# Substitutions in a minibinder against dTTP/UTP pyrophosphatase

The target is a dTTP/UTP pyrophosphatase from Eubacteriales, possibly a single domain of the protein.

Target sequence: MPKKVGVVEKRGMTLEKRRLILASASPRRREILADMGLRFQVLPACGEEKLETADPVEAVKSLALQKAREVADRTKEPALVIGSDTVVASGNKILGKPQDKEDAFRMLKELQGASHMVYTGVAVIDTVTGGLLVHFAEGTKVSMYPMTDAWIRSYIGTGEPMDKAGAYAIQGGCMPYIREIQGEYTTVVGFPAARFYQELLKMGVDLQKPEEEEYYEF

The starting design is a helical minibinder of 93 residues: GVSAEEVMRLFYEFLEALEGLIELTEEAGEDPELAERYKRLKELKSEFKRRFRSLTERLFSAKDRGDEEAAERVAEEMAELTRELVEEVERAQ

Modelled complex:
Amino acid sequence: MPKKVGVVEKRGMTLEKRRLILASASPRRREILADMGLRFQVLPACGEEKLETADPVEAVKSLALQKAREVADRTKEPALVIGSDTVVASGNKILGKPQDKEDAFRMLKELQGASHMVYTGVAVIDTVTGGLLVHFAEGTKVSMYPMTDAWIRSYIGTGEPMDKAGAYAIQGGCMPYIREIQGEYTTVVGFPAARFYQELLKMGVDLQKPEEEEYYEF
Amino acid sequence: GVSAEEVMRLFYEFLEALEGLIELTEEAGEDPELAERYKRLKELKSEFKRRFRSLTERLFSAKDRGDEEAAERVAEEMAELTRELVEEVERAQ
């Protein structure tokens, strides 16, 4: 029994949907996006990071953009490409990953018993328009209990600090010394989930798609 | 003033229409005039995407500085870019 044939005018181009691509190798960012219920592809940026500023906010925004642009420039399908970068800032000084155990000790001595900022930058590039859709930095204040020198050296001995900005992880062995935070928790972990969602909503991107739809409409 | 979000959406919508036009021109085929039109439309898409990318970066830079006048000026430039693209696409047809 033949179906009734209607005239269906399909646009020759259907670019309303985009894949979501995370331009980061970070397991923590991947976990945060997955915990948001998002489906995405991971394509890490591999280029040399070029930092031209000492300002923590501008640094994370610049590096987030660099990562997103590298991946977006080599992405041919319709996609939203997410770049991100995280720094620990004490007194507007960026604390990177420690160079060695003595550097890690110095960093933790500076952070213990005090407050500091964690900034995470996010850039989202839409490959269809080529344009920057979202670009921001989110900051969360972290306050720590005092640490003894002996405890700091024991923590460094675990190895956990050595691949972390500021020589610590909020979700690791340093957890008993995190007194409080003011701001988004996920920013400190490595991706400002709430701010990211809200900035996309402002741009008309609704990430609340049903489970059976694997693309995000724009 | 026109909001930046509205201008970005407008540019996306027009670029999407341009992509559709490019596909239709390619499908219509082997006519030399259509081949030349196809090439021109692709060149316009590439050029205008590049210019739009630059403007969006300037927009966010202005917003970061809190420079509302600069942000509004960039949004106006984005609107002008979109109008220029419309005109160039019409000429290429």

The site centres on the target's T127–L132 loop and the following strand, L133–H135, flanked by helices carrying L15, K61, R69, D73 and M203. The binder faces it with helices 1 and 2. Every structure and effect on binding described here is computed, not measured.

Each variant is built on the running best, initially the starting design, and compared with it.

## E16Y

With E16Y, binding is expected to stay about level with the running best. In helix 1, the binder's E16 lies against target L15 and hydrogen-bonds to its backbone. Tyrosine rests against target E16 instead, and binder Y12 loses its hydrogen bond to target R18. The original contacts appear dispensable, and E16 stays.

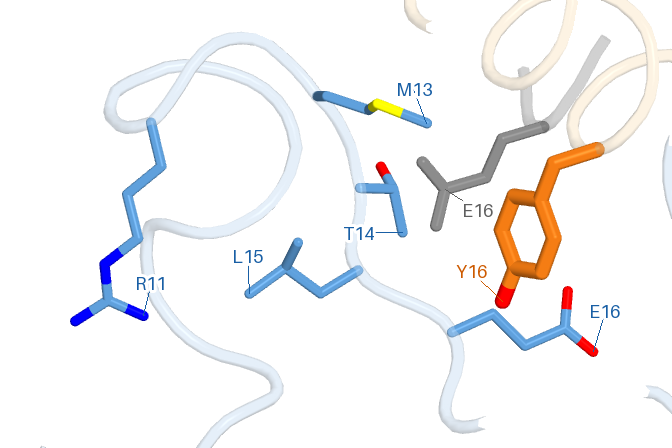
E16Y near target T14, L15 and E16, with the old side chain gray, the new one orange and target residues blue. Dashes in these pictures mark polar contacts in a single prediction; the text goes by what most predictions agree on, which may be fewer bonds.

## K49E

K49E makes predicted binding much weaker. From helix 2, the binder's K49 hydrogen-bonds to the backbone of target T127 and V128 and leans on T129. The glutamate variant has no reliable placement. Lysine can donate hydrogen bonds to backbone carbonyls, whereas a carboxylate cannot, which probably explains the loss. K49 stays.

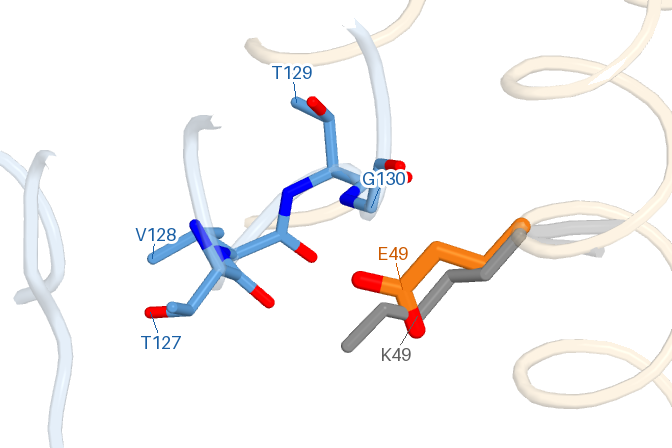
K49E laid onto the earlier design's pose, beside target T127–G130.

## F60Y and D64E

Together, F60Y and D64E sharply weaken modelled binding. Further along helix 2, binder F60 covers target L132–H135, while D64 forms a salt bridge with target K61 close to the like-charged E58. Adding a hydroxyl to one and lengthening the other leaves the docking uncertain. This variant cannot separate their effects, and neither is kept.

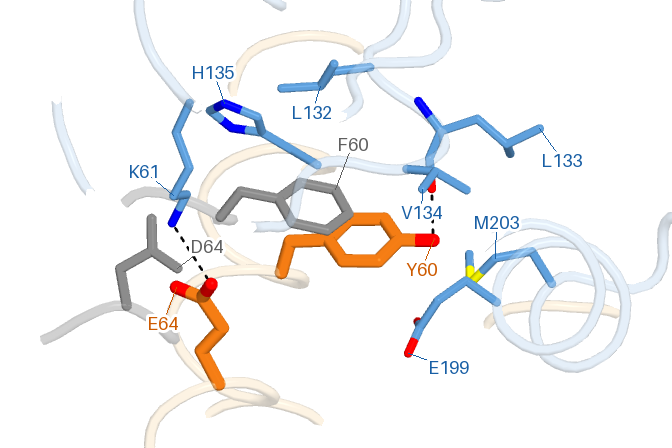
F60Y and D64E with target K61 and L132–H135.

## E90R

Checked in silico, E90R looks like a wash. Neither side chain at this helix 3 position keeps steady contact with the target, which plausibly explains why charge reversal matters so little. The binder shifts, losing its Y12 bond to target R18 and its L15 contact with target T129. E90 stays.

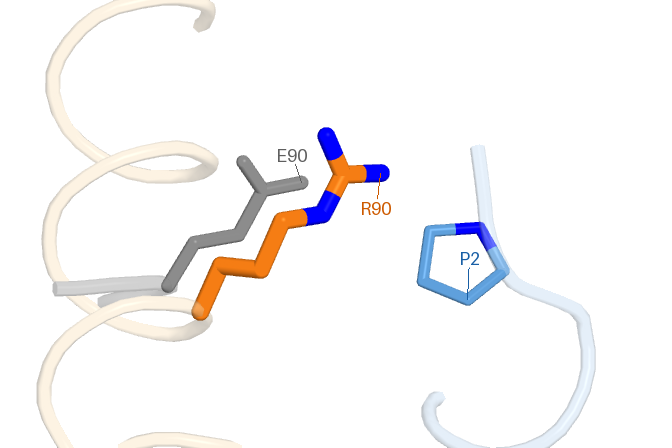
E90R with target P2.

## E57K

The E57K variant's predicted binding falls far below the running best. In helix 2, binder E57 forms a salt bridge with target R69; with lysine, no dependable complex emerges. Repulsion is a likely cause, since binder R53 already puts positive charge near R69. E57 stays.

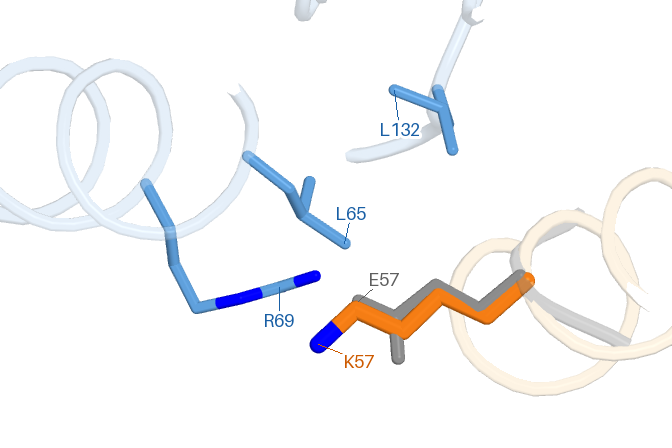
E57K laid onto the earlier design's pose, near target L65, R69 and L132.

## F60Y

The F60Y variant's affinity is estimated to be lower than that of the running best. Tyrosine still covers target L132–H135 and adds a hydrogen bond to the L133 backbone, but the binder moves and its F11 loses target T129. The new bond may not repay the cost of accommodating a hydroxyl. The milder loss here suggests that D64E contributed to the earlier pair's decline. F60 stays.

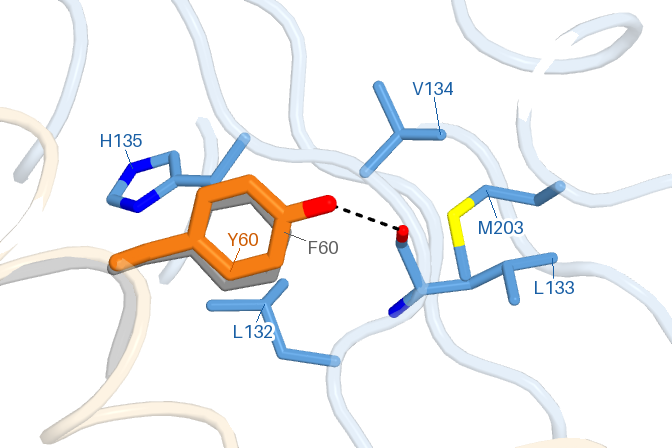
F60Y against target L132–H135.

## Y12I and K49Y

With Y12I and K49Y, binding is expected to drop steeply. In helix 1, binder Y12 hydrogen-bonds to target R18 and the E16 backbone, and contacts V128, T129 and F218. Replacing it along with the loop-binding K49 leaves no trustworthy pose. Losing lysine could suffice, given K49E, but neither substitution is isolated. Both are discarded.

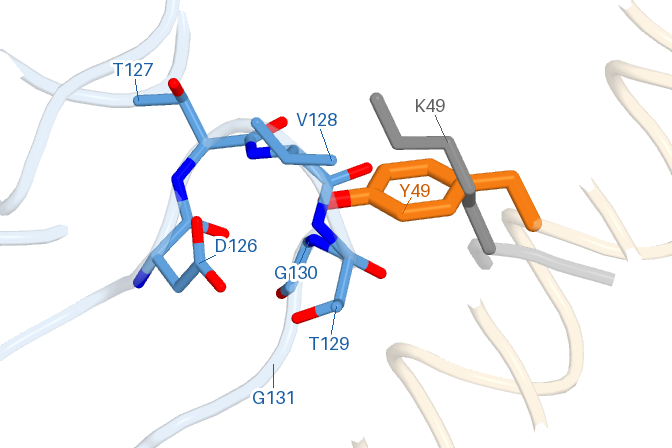
K49Y laid onto the earlier design's pose, beside target D126–G131.

## E57Q and D64Y

E57Q and D64Y make computed binding far weaker. They remove the binder charges that pair with target R69 and K61, and the variant cannot be placed with confidence. Lost attraction at 57, added bulk at 64, or both could be responsible. Neither is kept.

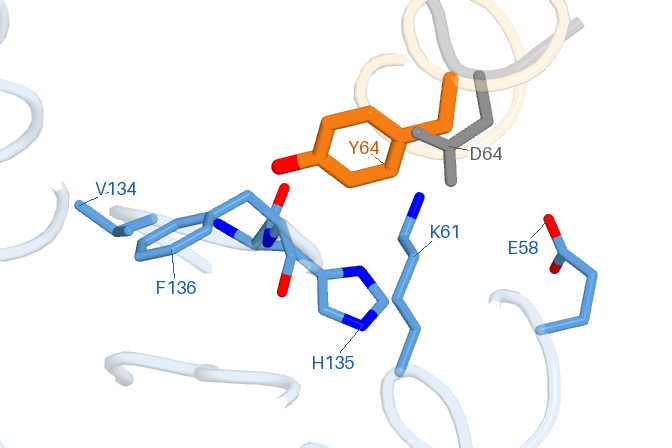
D64Y laid onto the earlier design's pose, near target E58, K61 and H135.

## E16S and D64S

E16S and D64S improve predicted binding. Binder S16 gives up the glutamate's contacts with target L15 and only grazes T14. S64 replaces the salt bridge with hydrogen bonds to target E58 and K61. As the pose adjusts, binder Y12 loses its bond to target R18, and binder R53 leaves target G130.

Relieving repulsion from E58 may help, though the credit belongs to the pair. This variant becomes the running best.

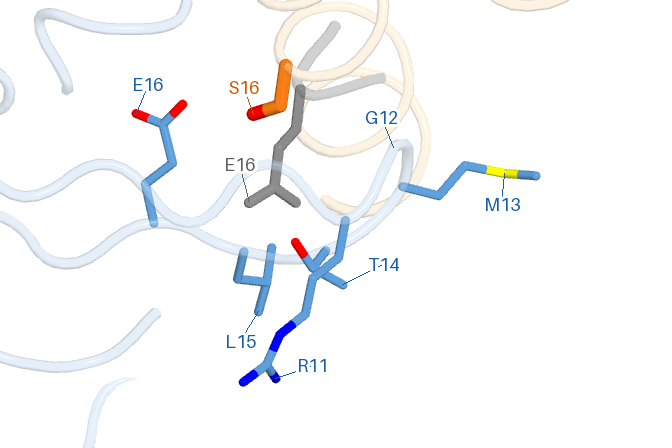
E16S near target T14, L15 and E16.

## L15F

In silico, L15F looks like a major binder upgrade. The leucine in helix 1 only brushes target V128 and T129, whereas phenylalanine sits firmly against both. Its larger, flat ring probably fills space that leucine leaves open.

The binder also repositions: its Y12 gains contact with target M13 and hydrogen bonds to D126 and T129, while its E5 leaves target M203. L15F is carried forward.

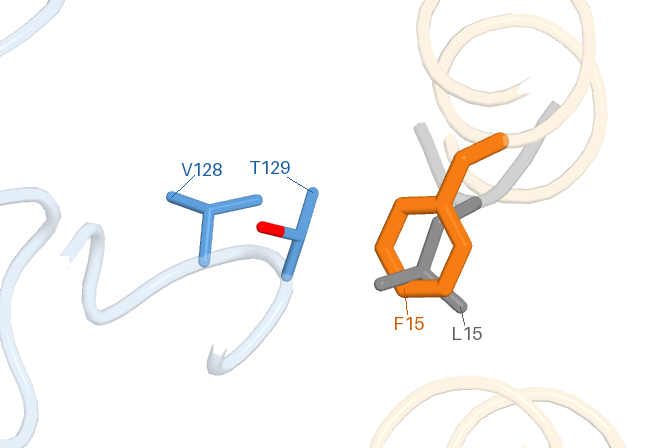
L15F beside target V128 and T129.

## Y12V and F14Y

The variant with Y12V and F14Y is predicted to outperform the running best. Binder Y12 contacts target M13 and L133 and hydrogen-bonds to D126 and T129; valine trades all this for contact with F218. Binder position 14 has no steady target contact before or after.

In the shifted pose, binder E5 and R9 reach target M203, and binder M8 reaches target L133. A smaller residue at 12 may let helix 1 settle better, but its effect is not isolated. Both substitutions are kept.

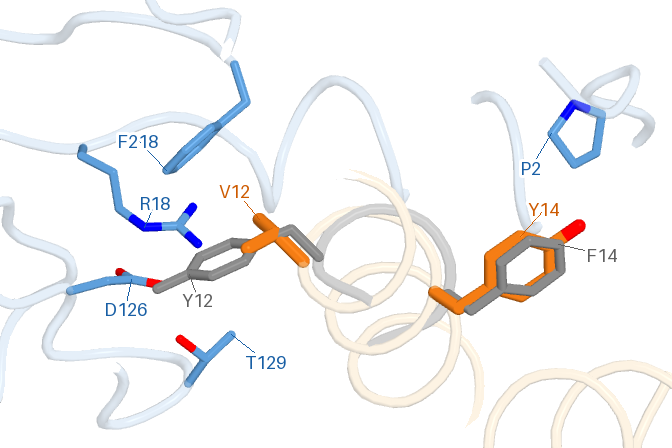
Y12V and F14Y, with the old binder laid onto the new pose, and target R18, D126, T129 and F218.

## S16E and V86A

With S16E and V86A, estimated affinity is close to that of the running best. Binder S16 now rests against target L15. Glutamate keeps that contact and adds a salt bridge to target R18 and a bond to the target's E16 backbone, but approaches that residue's negative charge. In helix 3, A86 touches target V8, where valine had no steady partner.

The binder shifts: V12 gains target T129, while F52 and R53 lose target L133 and G130, respectively. Gains and losses may cancel. Neither substitution is kept.

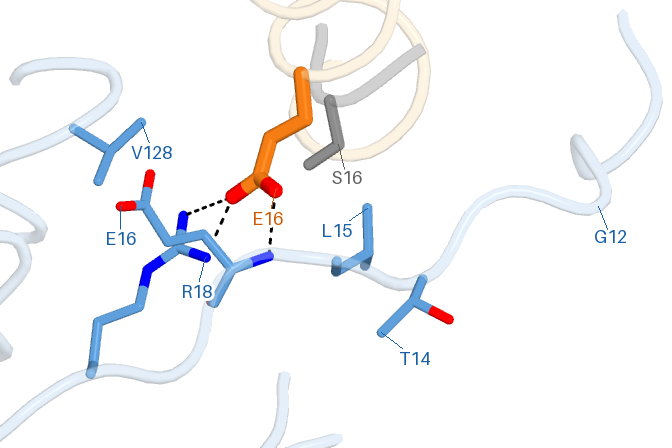
S16E near target L15, E16 and R18.

## S16E and S61A

With S16E and S61A, binding is expected to remain about level. Binder E16 makes the same contacts as in the preceding variant, with the same changes elsewhere. Position 61, in helix 2, has no lasting target contact as serine or alanine. Again, the added salt bridge brings no evident net benefit, and the running best stands.

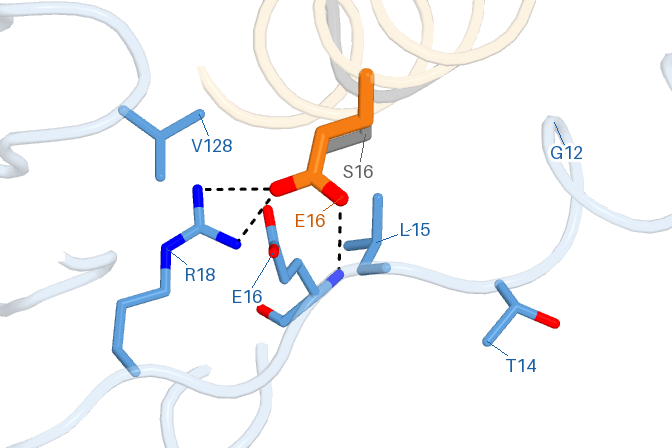
S16E with target T14, L15, E16 and R18.

## M8L and F15W

M8L and F15W make predicted binding much weaker. In helix 1, leucine keeps methionine's contact with target M203 but loses L133. Tryptophan stays on target T129 but exchanges snug contact with V128 for a backbone hydrogen bond. The binder moves, and its F52 and R53 lose target L133 and G130.

Leucine may be too short, tryptophan too bulky, or both. Neither is kept.

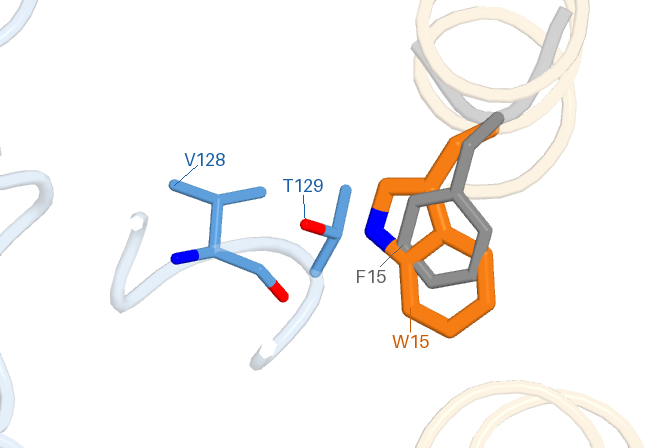
F15W beside target V128 and T129.

## E5D and F60Q

E5D and F60Q greatly weaken modelled binding. They shorten the helix 1 side chain touching target M203 and remove the ring covering target L132–H135, leaving no credible docking. Losing the ring is a plausible cause, though the pair cannot establish it. Both are discarded.

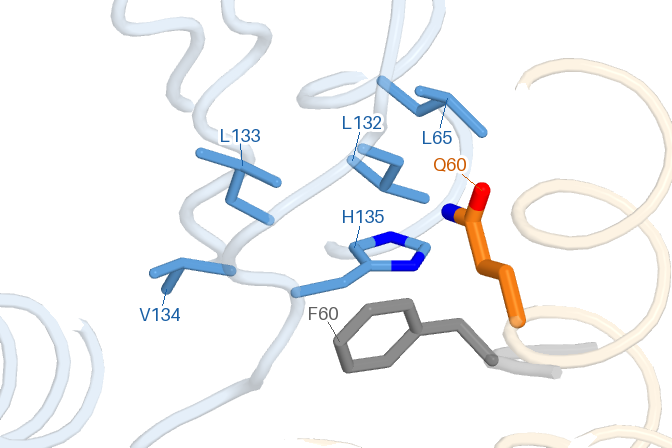
F60Q laid onto the earlier design's pose, against target L132–H135.

## The resulting design

The overall best carries Y12V, F14Y, L15F, E16S and D64S. It has a confidently modelled interface and is predicted to bind far better than the start.

Final sequence: GVSAEEVMRLFVEYFSALEGLIELTEEAGEDPELAERYKRLKELKSEFKRRFRSLTERLFSAKSRGDEEAAERVAEEMAELTRELVEEVERAQ

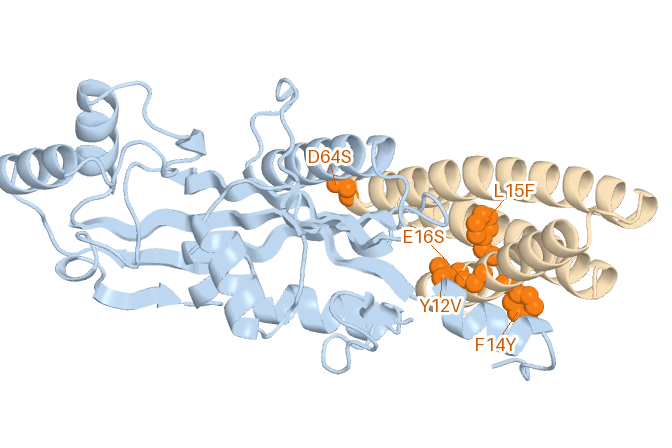
The final complex, with the target pale blue, the binder pale orange and side chains that differ from the start as orange spheres.

## What this target wants from a binder

The predictions favor nonpolar rings along the target's central loop and strand: binder F15 on V128 and T129, and F60 on L132–H135. Binder F11, F52 and T56 also cover this stretch, though they were never varied.

They also favor lysine at binder position 49, donating to the loop backbone, and glutamate at 57, opposite target R69. Less certainly, because these positions changed only in pairs, they favor methionine at 8 and small side chains at 12 and 64. Position 16 tolerates varied chemistry.

The predictions argue against reversing the charge at 49 or 57, adding a hydroxyl at 60, and combining M8L with F15W. An extra hydrogen bond or salt bridge is no assurance of better predicted binding when contacts elsewhere are lost.